# Mutating a nanobody against an actinomycete oxidoreductase

The target is an SDR family NAD(P)-dependent oxidoreductase from Actinomycetes, and the sequence shown may be just one domain of it. The nanobody's site centres on a short helix and its neighbouring loops and strand, where nonpolar and charged side chains lie close together.

Target sequence: MSRQASTWIITAASKGFGRALAEAALAAGDDVVAAVRRPESVVDLVHAYSDHFAVETFDASDSAGAPGLVRRTVDRFGHLDVVVDNAGRAIIGAAATDVTEPKRCAGWCS

Starting nanobody (VHH): QVQLVESGGGLVQAGASLRLSCAASGSELMHKVYSIGWYRQAPGKQRELVAAIDVVRRTINYADSVKGRFTISRDRAKNMVYLQMNSLKPEDTAVYYCNFKYYLDDEDKDSWGQGTQVTVSS

A model of the two together, with the target as the first chain:
């Protein structure tokens, strides 16, 4: 039984845990936006996953960029379900269907 | 190491067209390529961008001097990159180089072909 695809934002997705999580989500048929400082660092996932993988330049020290990142993710994929702040910022919430009912949180939900 | 070989250059009259080809081979690194492009170098000048595909952003950038006349394209299955050059002018005379940029070991790396001469006579 296939499940409904989820849409993820994952910060620091170029290496380590964030990378492994991005790969697992993509292999499960989900959509992933990697928010990284150097988009080139994940170009192999662009090659491998095409329309299911998007890359955003994102500086984790600049929380002012998070609402725009969320909005562009929803514009591209229709919804946002999971945010993983692997760069060490507090959060990590399931945002299932929240983009139609925005919640206020530390720059991630708008 | 991505190996690149250009072909398709030659001598043509102003107003003519040429198509350049670039074959990429031996490349276990193709999945790390983030930029694919053409550069040119005229005698006594620095090498300059002509056209490039930004793989990550899925955009194409052209030098102002060639917009509307040149078109970059690729055949991903054959590892081929093309430059269609229309309405050629004498100032397009240069050696044209294929370039792939890739990211490896936290460093940007380049591969260049040996170049193909394009000469446009007036």
């Amino acid at each position: 039984m296939s499940r409904q695809a989820s849409t993820w934002i994952i910060t620091a997705a170029s290496k380590g845990f964030g990378r492994a999580l991005a790969e697992a989500a993509l292999a499960a048929g989900d959509d992933v936006v990697a928010a990284v400082r150097r988009p080139e660092s994940v170009v192999d996932l662009v090659h491998a996953y095409s329309d299911h993988f998007a890359v955003e330049t994102f500086d984790a020290s600049d929380s002012a960029g998070a609402p725009g990142l969320v909005r562009r993710t929803v514009d591209r994929f229709g919804h946002l379900d999971v945010v993983v702040d692997n760069a060490g910022r507090a959060i990590i919430g399931a945002a299932a269907t929240d983009v139609t009912e925005p919640k206020r949180c530390a720059g991630w939900c708008s | 190491q991505v190996q690149l070989v250009e072909s398709g250059g030659g001598l043509v009259q102003a107003g003519a067209s040429l198509r350049l080809s670039c074959a990429a081979s031996g490349s276990e690194l193709m999945h790390k390529v983030y930029s694919i492009g053409w550069y040119r170098q005229a005698p006594g000048k620095q090498r300059e961008l002509v056209a490039a595909i930004d793989v990550v952003r899925r955009t194409i950038n052209y030098a102002d001097s060639v917009k509307g006349r040149f078109t970059i394209s690729r055949d991903r299955a054959k590892n081929m990159v093309y430059l269609q050059m229309n309405s050629l002018k004498p100032e397009d005379t240069a050696v044209y180089y294929c370039n792939f940029k890739y990211y490896l070991d936290d460093e940007d790396k380049d591969s260049w072909g040996q170049g193909t001469q394009v000469t446009v006579s007036s």

All structures here are computer models, and every effect on binding is predicted from them rather than measured. Residues are numbered sequentially along each chain, not by an antibody scheme. Each trial makes one mutation in the incumbent, the best design so far, within the binding loops CDR1, CDR2 or CDR3.

## Trial 1: V56H

What does histidine do in place of the binder's Val56, in CDR2?

Prediction: V56H is predicted to bind far worse. Valine rests against target Pro39, Val43 and Val55, whereas the variant has no reliable pose. A polar ring probably suits this nonpolar patch poorly.

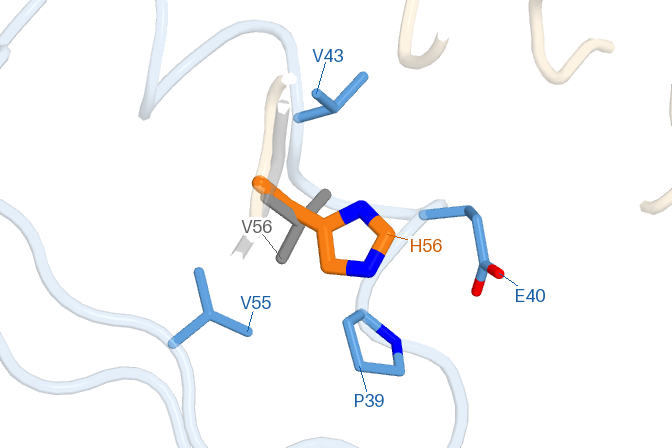
V56H, with the old side chain in gray, the new one in orange, and target Pro39, Glu40, Val43 and Val55 in blue. Dashes in these pictures mark polar contacts in a single prediction; some don't hold up in repeat predictions, and the text doesn't count them.

## Trial 2: V56I

How does isoleucine fare at the same position?

Prediction: V56I is expected to enhance affinity and becomes the incumbent. Isoleucine keeps valine's contacts and also reaches target Glu40. Its extra carbon plausibly fills the space better while preserving a branched, nonpolar shape.

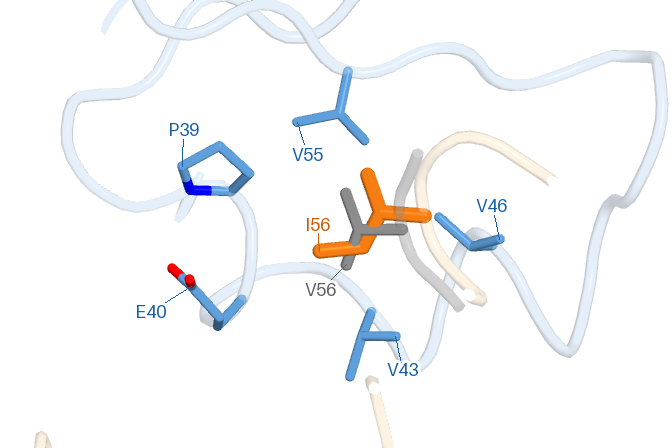
V56I with target Pro39, Glu40, Val43, Val46 and Val55.

## Trial 3: K32R

What if the binder's Lys32, in CDR1, becomes arginine?

Prediction: K32R leaves predicted binding essentially unchanged, so lysine stays. Both positive side chains only graze target Val43.

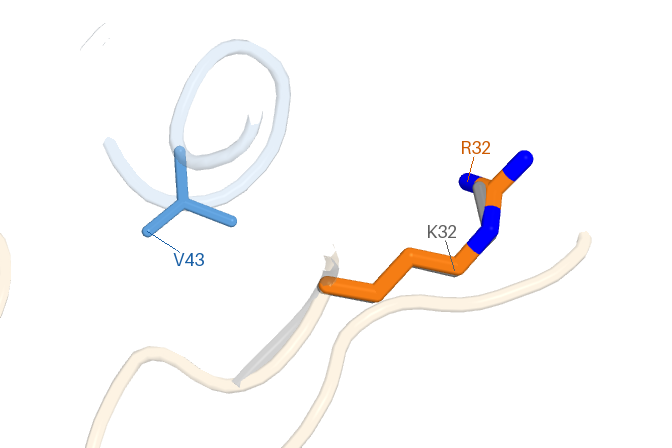
K32R beside target Val43.

## Trial 4: K32T

And if Lys32 becomes a short, neutral threonine?

Prediction: K32T is predicted to bind about as well and is not kept. Threonine brushes target Val43 and His47, and binder Arg58 gains a hydrogen bond to the backbone of target Phe53, without evident benefit. The charge at position 32 appears dispensable.

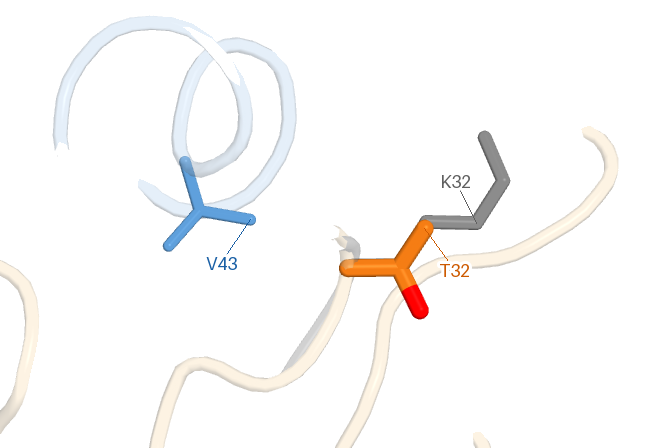
K32T beside target Val43.

## Trial 5: D106T

What follows when threonine replaces the binder's Asp106, in CDR3?

Prediction: With D106T, predicted binding is about the same, and the incumbent stands. A salt bridge to target Lys15 gives way to a glancing contact with target Arg38. The bridge may be worth little, as is common for charge pairs exposed to water.

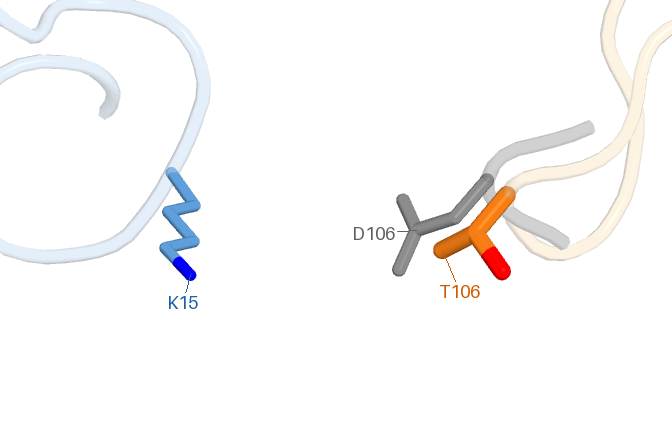
D106T beside target Lys15.

## Trial 6: Y103R

How does arginine compare with the binder's Tyr103, in CDR3?

Prediction: Y103R is expected to reduce affinity. Tyrosine lies against target Arg38, Glu40 and Ser41. Arginine keeps only the Glu40 packing and brings its positive charge near Arg38, so lost packing and repulsion may both contribute.

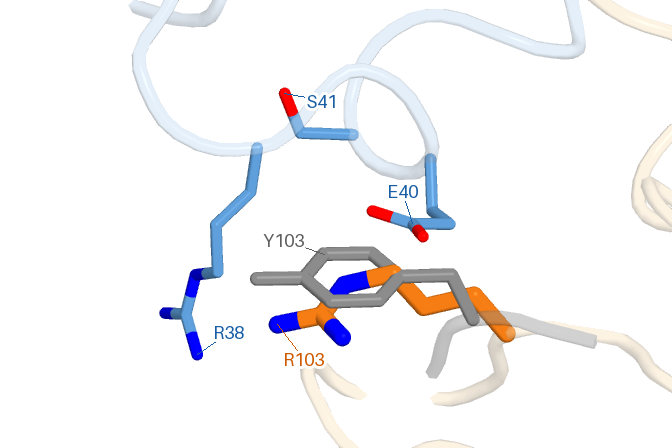
Y103R with target Arg38, Glu40 and Ser41.

## Trial 7: R58I

What happens when the binder's Arg58, in CDR2, becomes isoleucine?

Prediction: R58I is predicted to bind worse. Arginine touches target Ser50 and hydrogen-bonds to its backbone, while isoleucine makes no lasting contact. That long polar reach seems to outweigh the cost of sitting near the target's positive Arg76.

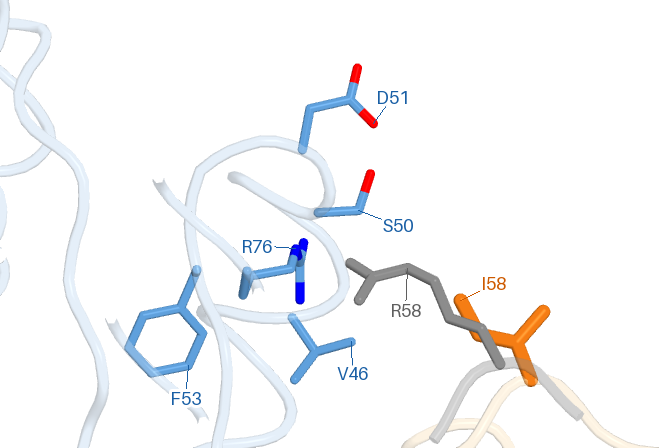
R58I with target Val46, Ser50, Asp51, Phe53 and Arg76.

## Trial 8: I56F

What does phenylalanine do in place of the binder's Ile56?

Prediction: Predicted binding is greatly reduced by I56F. Isoleucine fits against target Pro39, Glu40, Val43 and Val55, but the variant cannot be placed with confidence. Being nonpolar is apparently not enough, and the rigid ring may be too bulky.

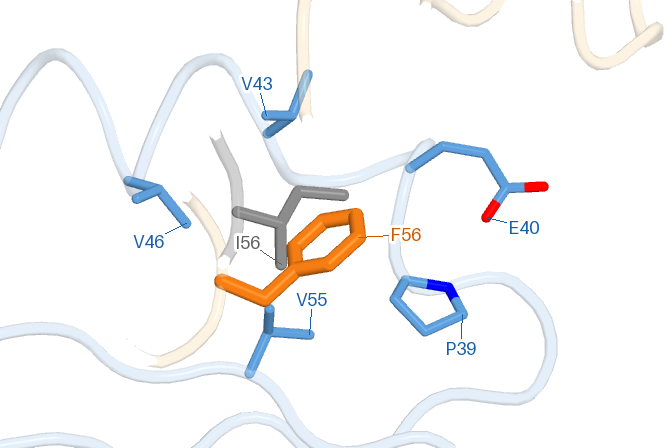
I56F with target Pro39, Glu40, Val43, Val46 and Val55.

## Trial 9: V55M

What if the binder's own Val55, in CDR2, becomes methionine?

Prediction: V55M is expected to leave affinity much the same, so valine stays. Valine meets target Val43 and His47, and methionine only His47, suggesting some latitude in the packing here.

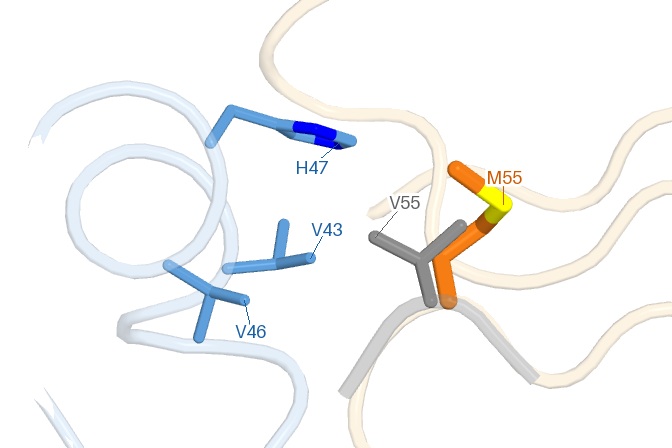
V55M with target Val43, Val46 and His47.

## Trial 10: Y34E

How does glutamate fare in place of the binder's Tyr34, in CDR1?

Prediction: Y34E is predicted to bind worse. Tyrosine's packing against target Glu40 and Val43 is lost, and a negative charge now sits near Glu40, probably repelling it. The salt bridge from binder Asp108 to target Arg38 also disappears.

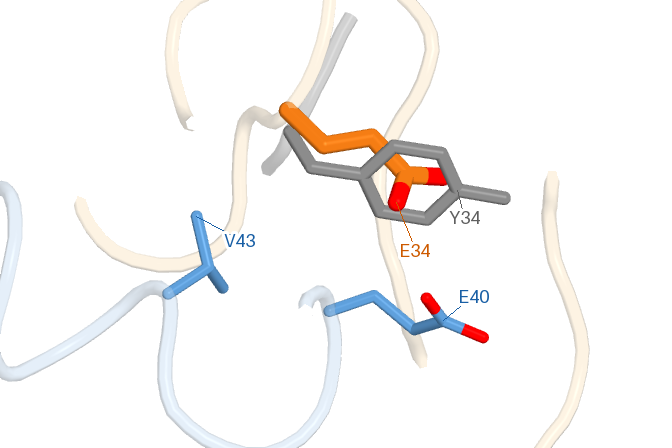
Y34E with target Glu40 and Val43.

## Trial 11: H31T

What comes of changing the binder's His31, in CDR1, to threonine?

Prediction: Predicted binding is effectively unchanged by H31T, which is not kept. Both residues lean on target Asp44 and form a backbone-to-backbone hydrogen bond with it, a bond that needs no particular side chain.

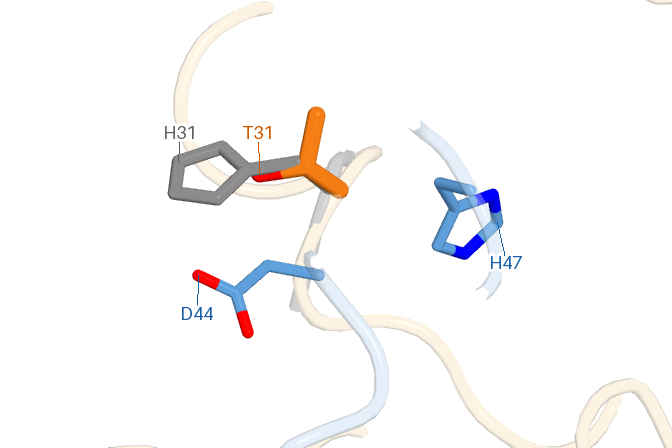
H31T with target Asp44 and His47.

## Trial 12: V33K

What does lysine do in place of the binder's Val33, in CDR1?

Prediction: V33K is expected to reduce affinity. The backbone hydrogen bond to target His47 persists, and lysine adds packing against that residue, so the contacts do not explain the loss.

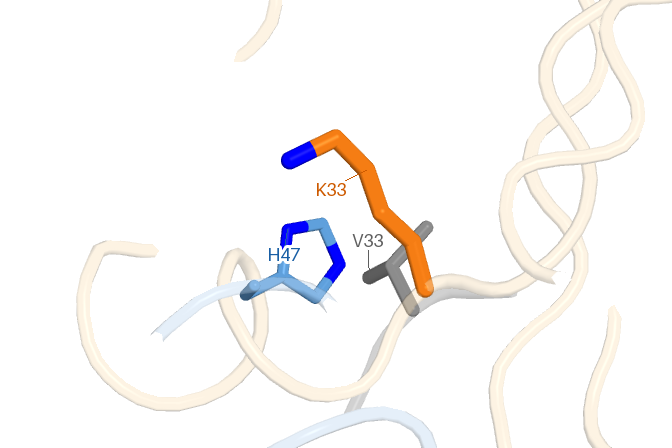
V33K beside target His47.

## Trial 13: R57F

What if the binder's Arg57, in CDR2, becomes phenylalanine?

Prediction: R57F is predicted to bind better and joins V56I in the incumbent. Arginine only skims target Thr57, whereas phenylalanine settles against target Pro39. Aromatic rings often pair well with proline, and this one may extend the nonpolar contact made by binder Ile56.

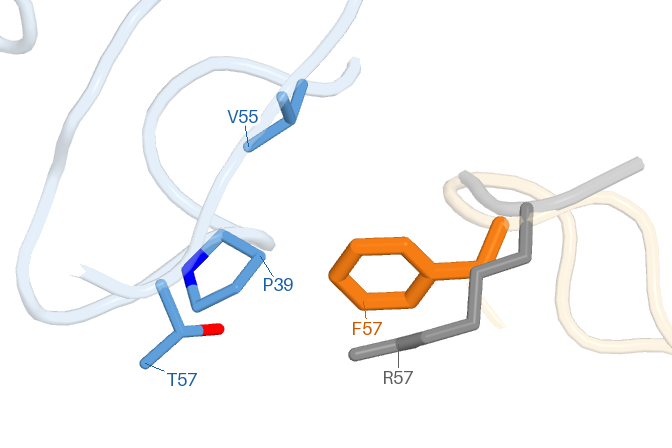
R57F with target Pro39, Val55 and Thr57.

## Trial 14: Y34N

How does neutral asparagine compare with the binder's Tyr34?

Prediction: Y34N sharply reduces predicted binding. Asparagine still touches target Glu40 and Val43, but target His47 loses its hydrogen bond to the backbone of binder Met30 and its packing with binder His31. Tyrosine's ring may help seat the rest of CDR1.

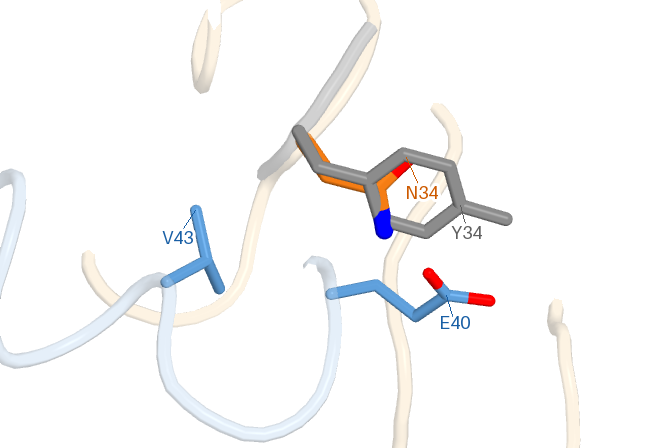
Y34N with target Glu40 and Val43.

## Trial 15: Y34D

And how does aspartate fare there?

Prediction: Y34D is predicted to bind far worse. Tyrosine covers target Glu40 and Val43, but no dependable pose emerges with aspartate. Repulsion from Glu40 is possible, though the asparagine result points to the missing ring as the shared problem.

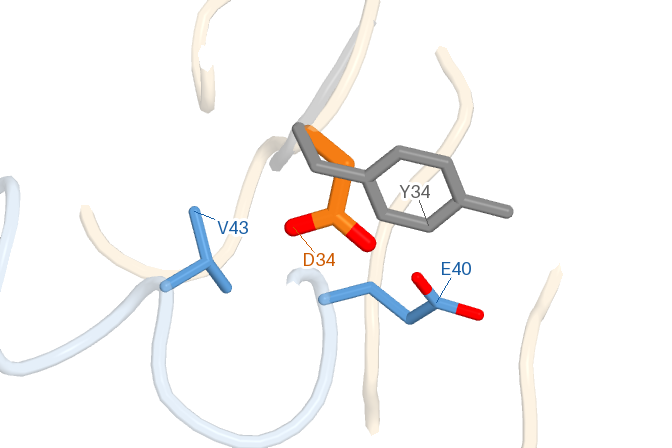
Y34D laid onto the earlier design's pose, with target Glu40 and Val43.

## Trial 16: H31N

What happens when asparagine replaces the binder's His31?

Prediction: H31N is predicted to bind about equally well, and histidine stays. In this incumbent, histidine contacts target Asp44 and His47, while asparagine retains only His47. As with threonine, a smaller polar residue seems acceptable.

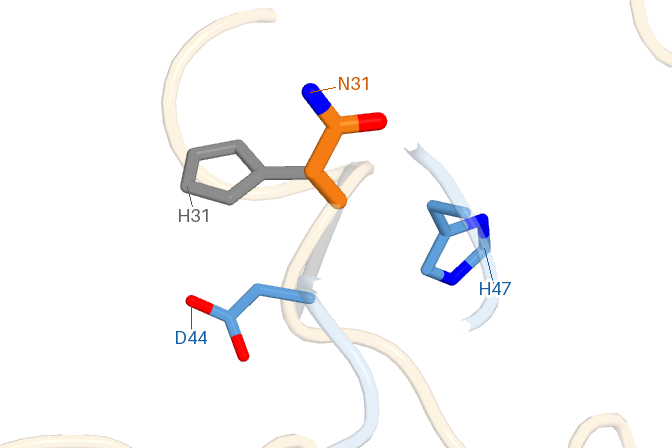
H31N with target Asp44 and His47.

## Trial 17: I56W

What does tryptophan do in place of the binder's Ile56?

Prediction: I56W is expected to reduce affinity greatly. Isoleucine's fit against target Pro39, Glu40, Val43 and Val55 gives way to an uncertain pose. Together with histidine and phenylalanine, this suggests that the spot cannot accommodate an aromatic ring.

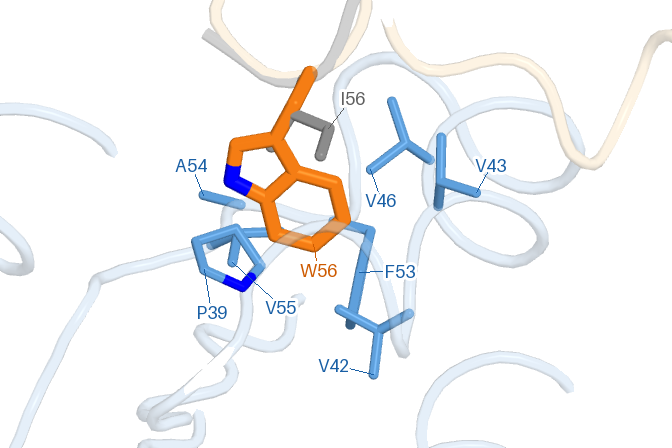
I56W laid onto the earlier design's pose, with target residues including Pro39, Val43, Val46 and Val55.

## Trial 18: K32Q

What if the binder's Lys32 becomes glutamine?

Prediction: With K32Q, predicted binding is roughly unchanged, and the incumbent stands. Lysine lightly touches target Val43 and His47. Glutamine does likewise and also grazes target Asp44, while binder His31 loses its packing with His47. Position 32 again looks peripheral.

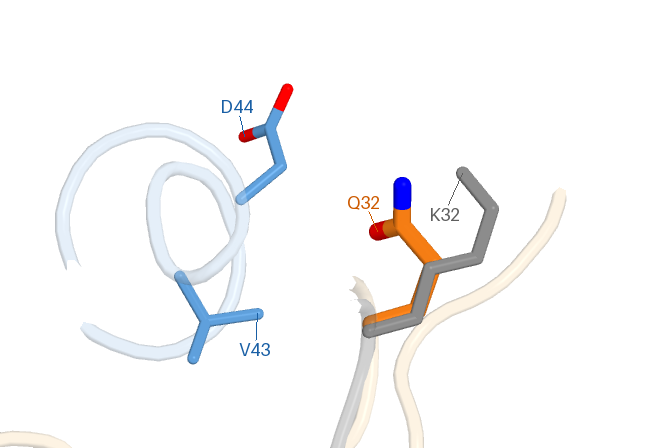
K32Q with target Val43 and Asp44.

## Trial 19: D108N

How does asparagine compare with the binder's Asp108, in CDR3?

Prediction: Predicted binding is improved by D108N, which is carried forward. Aspartate forms a salt bridge with target Arg38 but lies near the target's negative Glu40. Asparagine gives up the bridge and instead hydrogen-bonds to Glu40 and rests against it. Replacing repulsion with a hydrogen bond probably more than repays the loss.

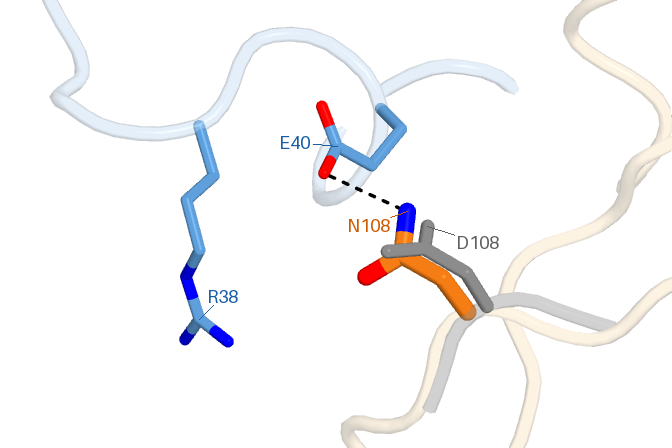
D108N with target Arg38 and Glu40.

## The final design: V56I, R57F and D108N

The best design overall carries V56I, R57F and D108N. It is predicted to bind far better than the starting nanobody, although confidence in its modelled interface is moderate.

Final sequence: QVQLVESGGGLVQAGASLRLSCAASGSELMHKVYSIGWYRQAPGKQRELVAAIDVIFRTINYADSVKGRFTISRDRAKNMVYLQMNSLKPEDTAVYYCNFKYYLDDENKDSWGQGTQVTVSS

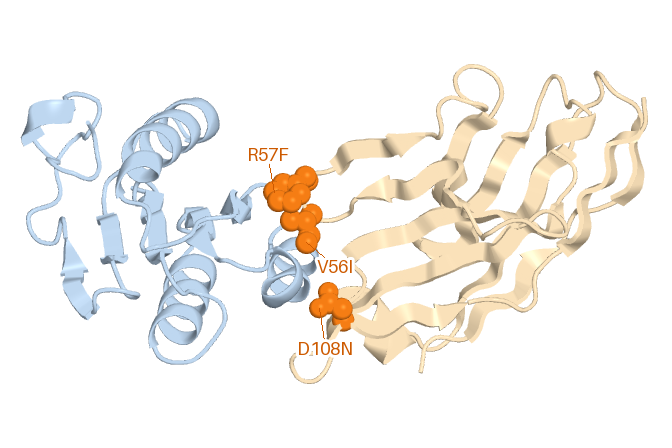
The whole final complex, with the target in pale blue, the binder in pale orange, and side chains that differ from the start as orange spheres.

## What does this target want from a binder?

The predictions favor closely fitted nonpolar contact around target Pro39, Val43 and Val55. Binder position 56 does best with a branched aliphatic side chain, isoleucine ahead of valine, while phenylalanine suits position 57. They also favor keeping binder Tyr34 against target Glu40 and Val43, and binder Tyr103 against target Arg38, Glu40 and Ser41.

Among polar contacts, they favor a neutral amide at binder position 108, facing target Glu40. Arginine is preferred at 58, where in the final model it reaches the backbone of target Ser50 and forms a salt bridge with target Asp51. The backbones of binder Met30 and Val33 hydrogen-bond to target His47. Binder positions 31, 32, 55 and 106 tolerate the substitutions tried.

On the binder, the predictions argue against aromatic rings at 56, smaller polar or acidic residues at 34, arginine at 103, isoleucine at 58 and lysine at 33. Because the target's Arg38 and Glu40 lie close together, a charge that attracts one risks repelling the other, and neutral side chains are favored in the positions facing both.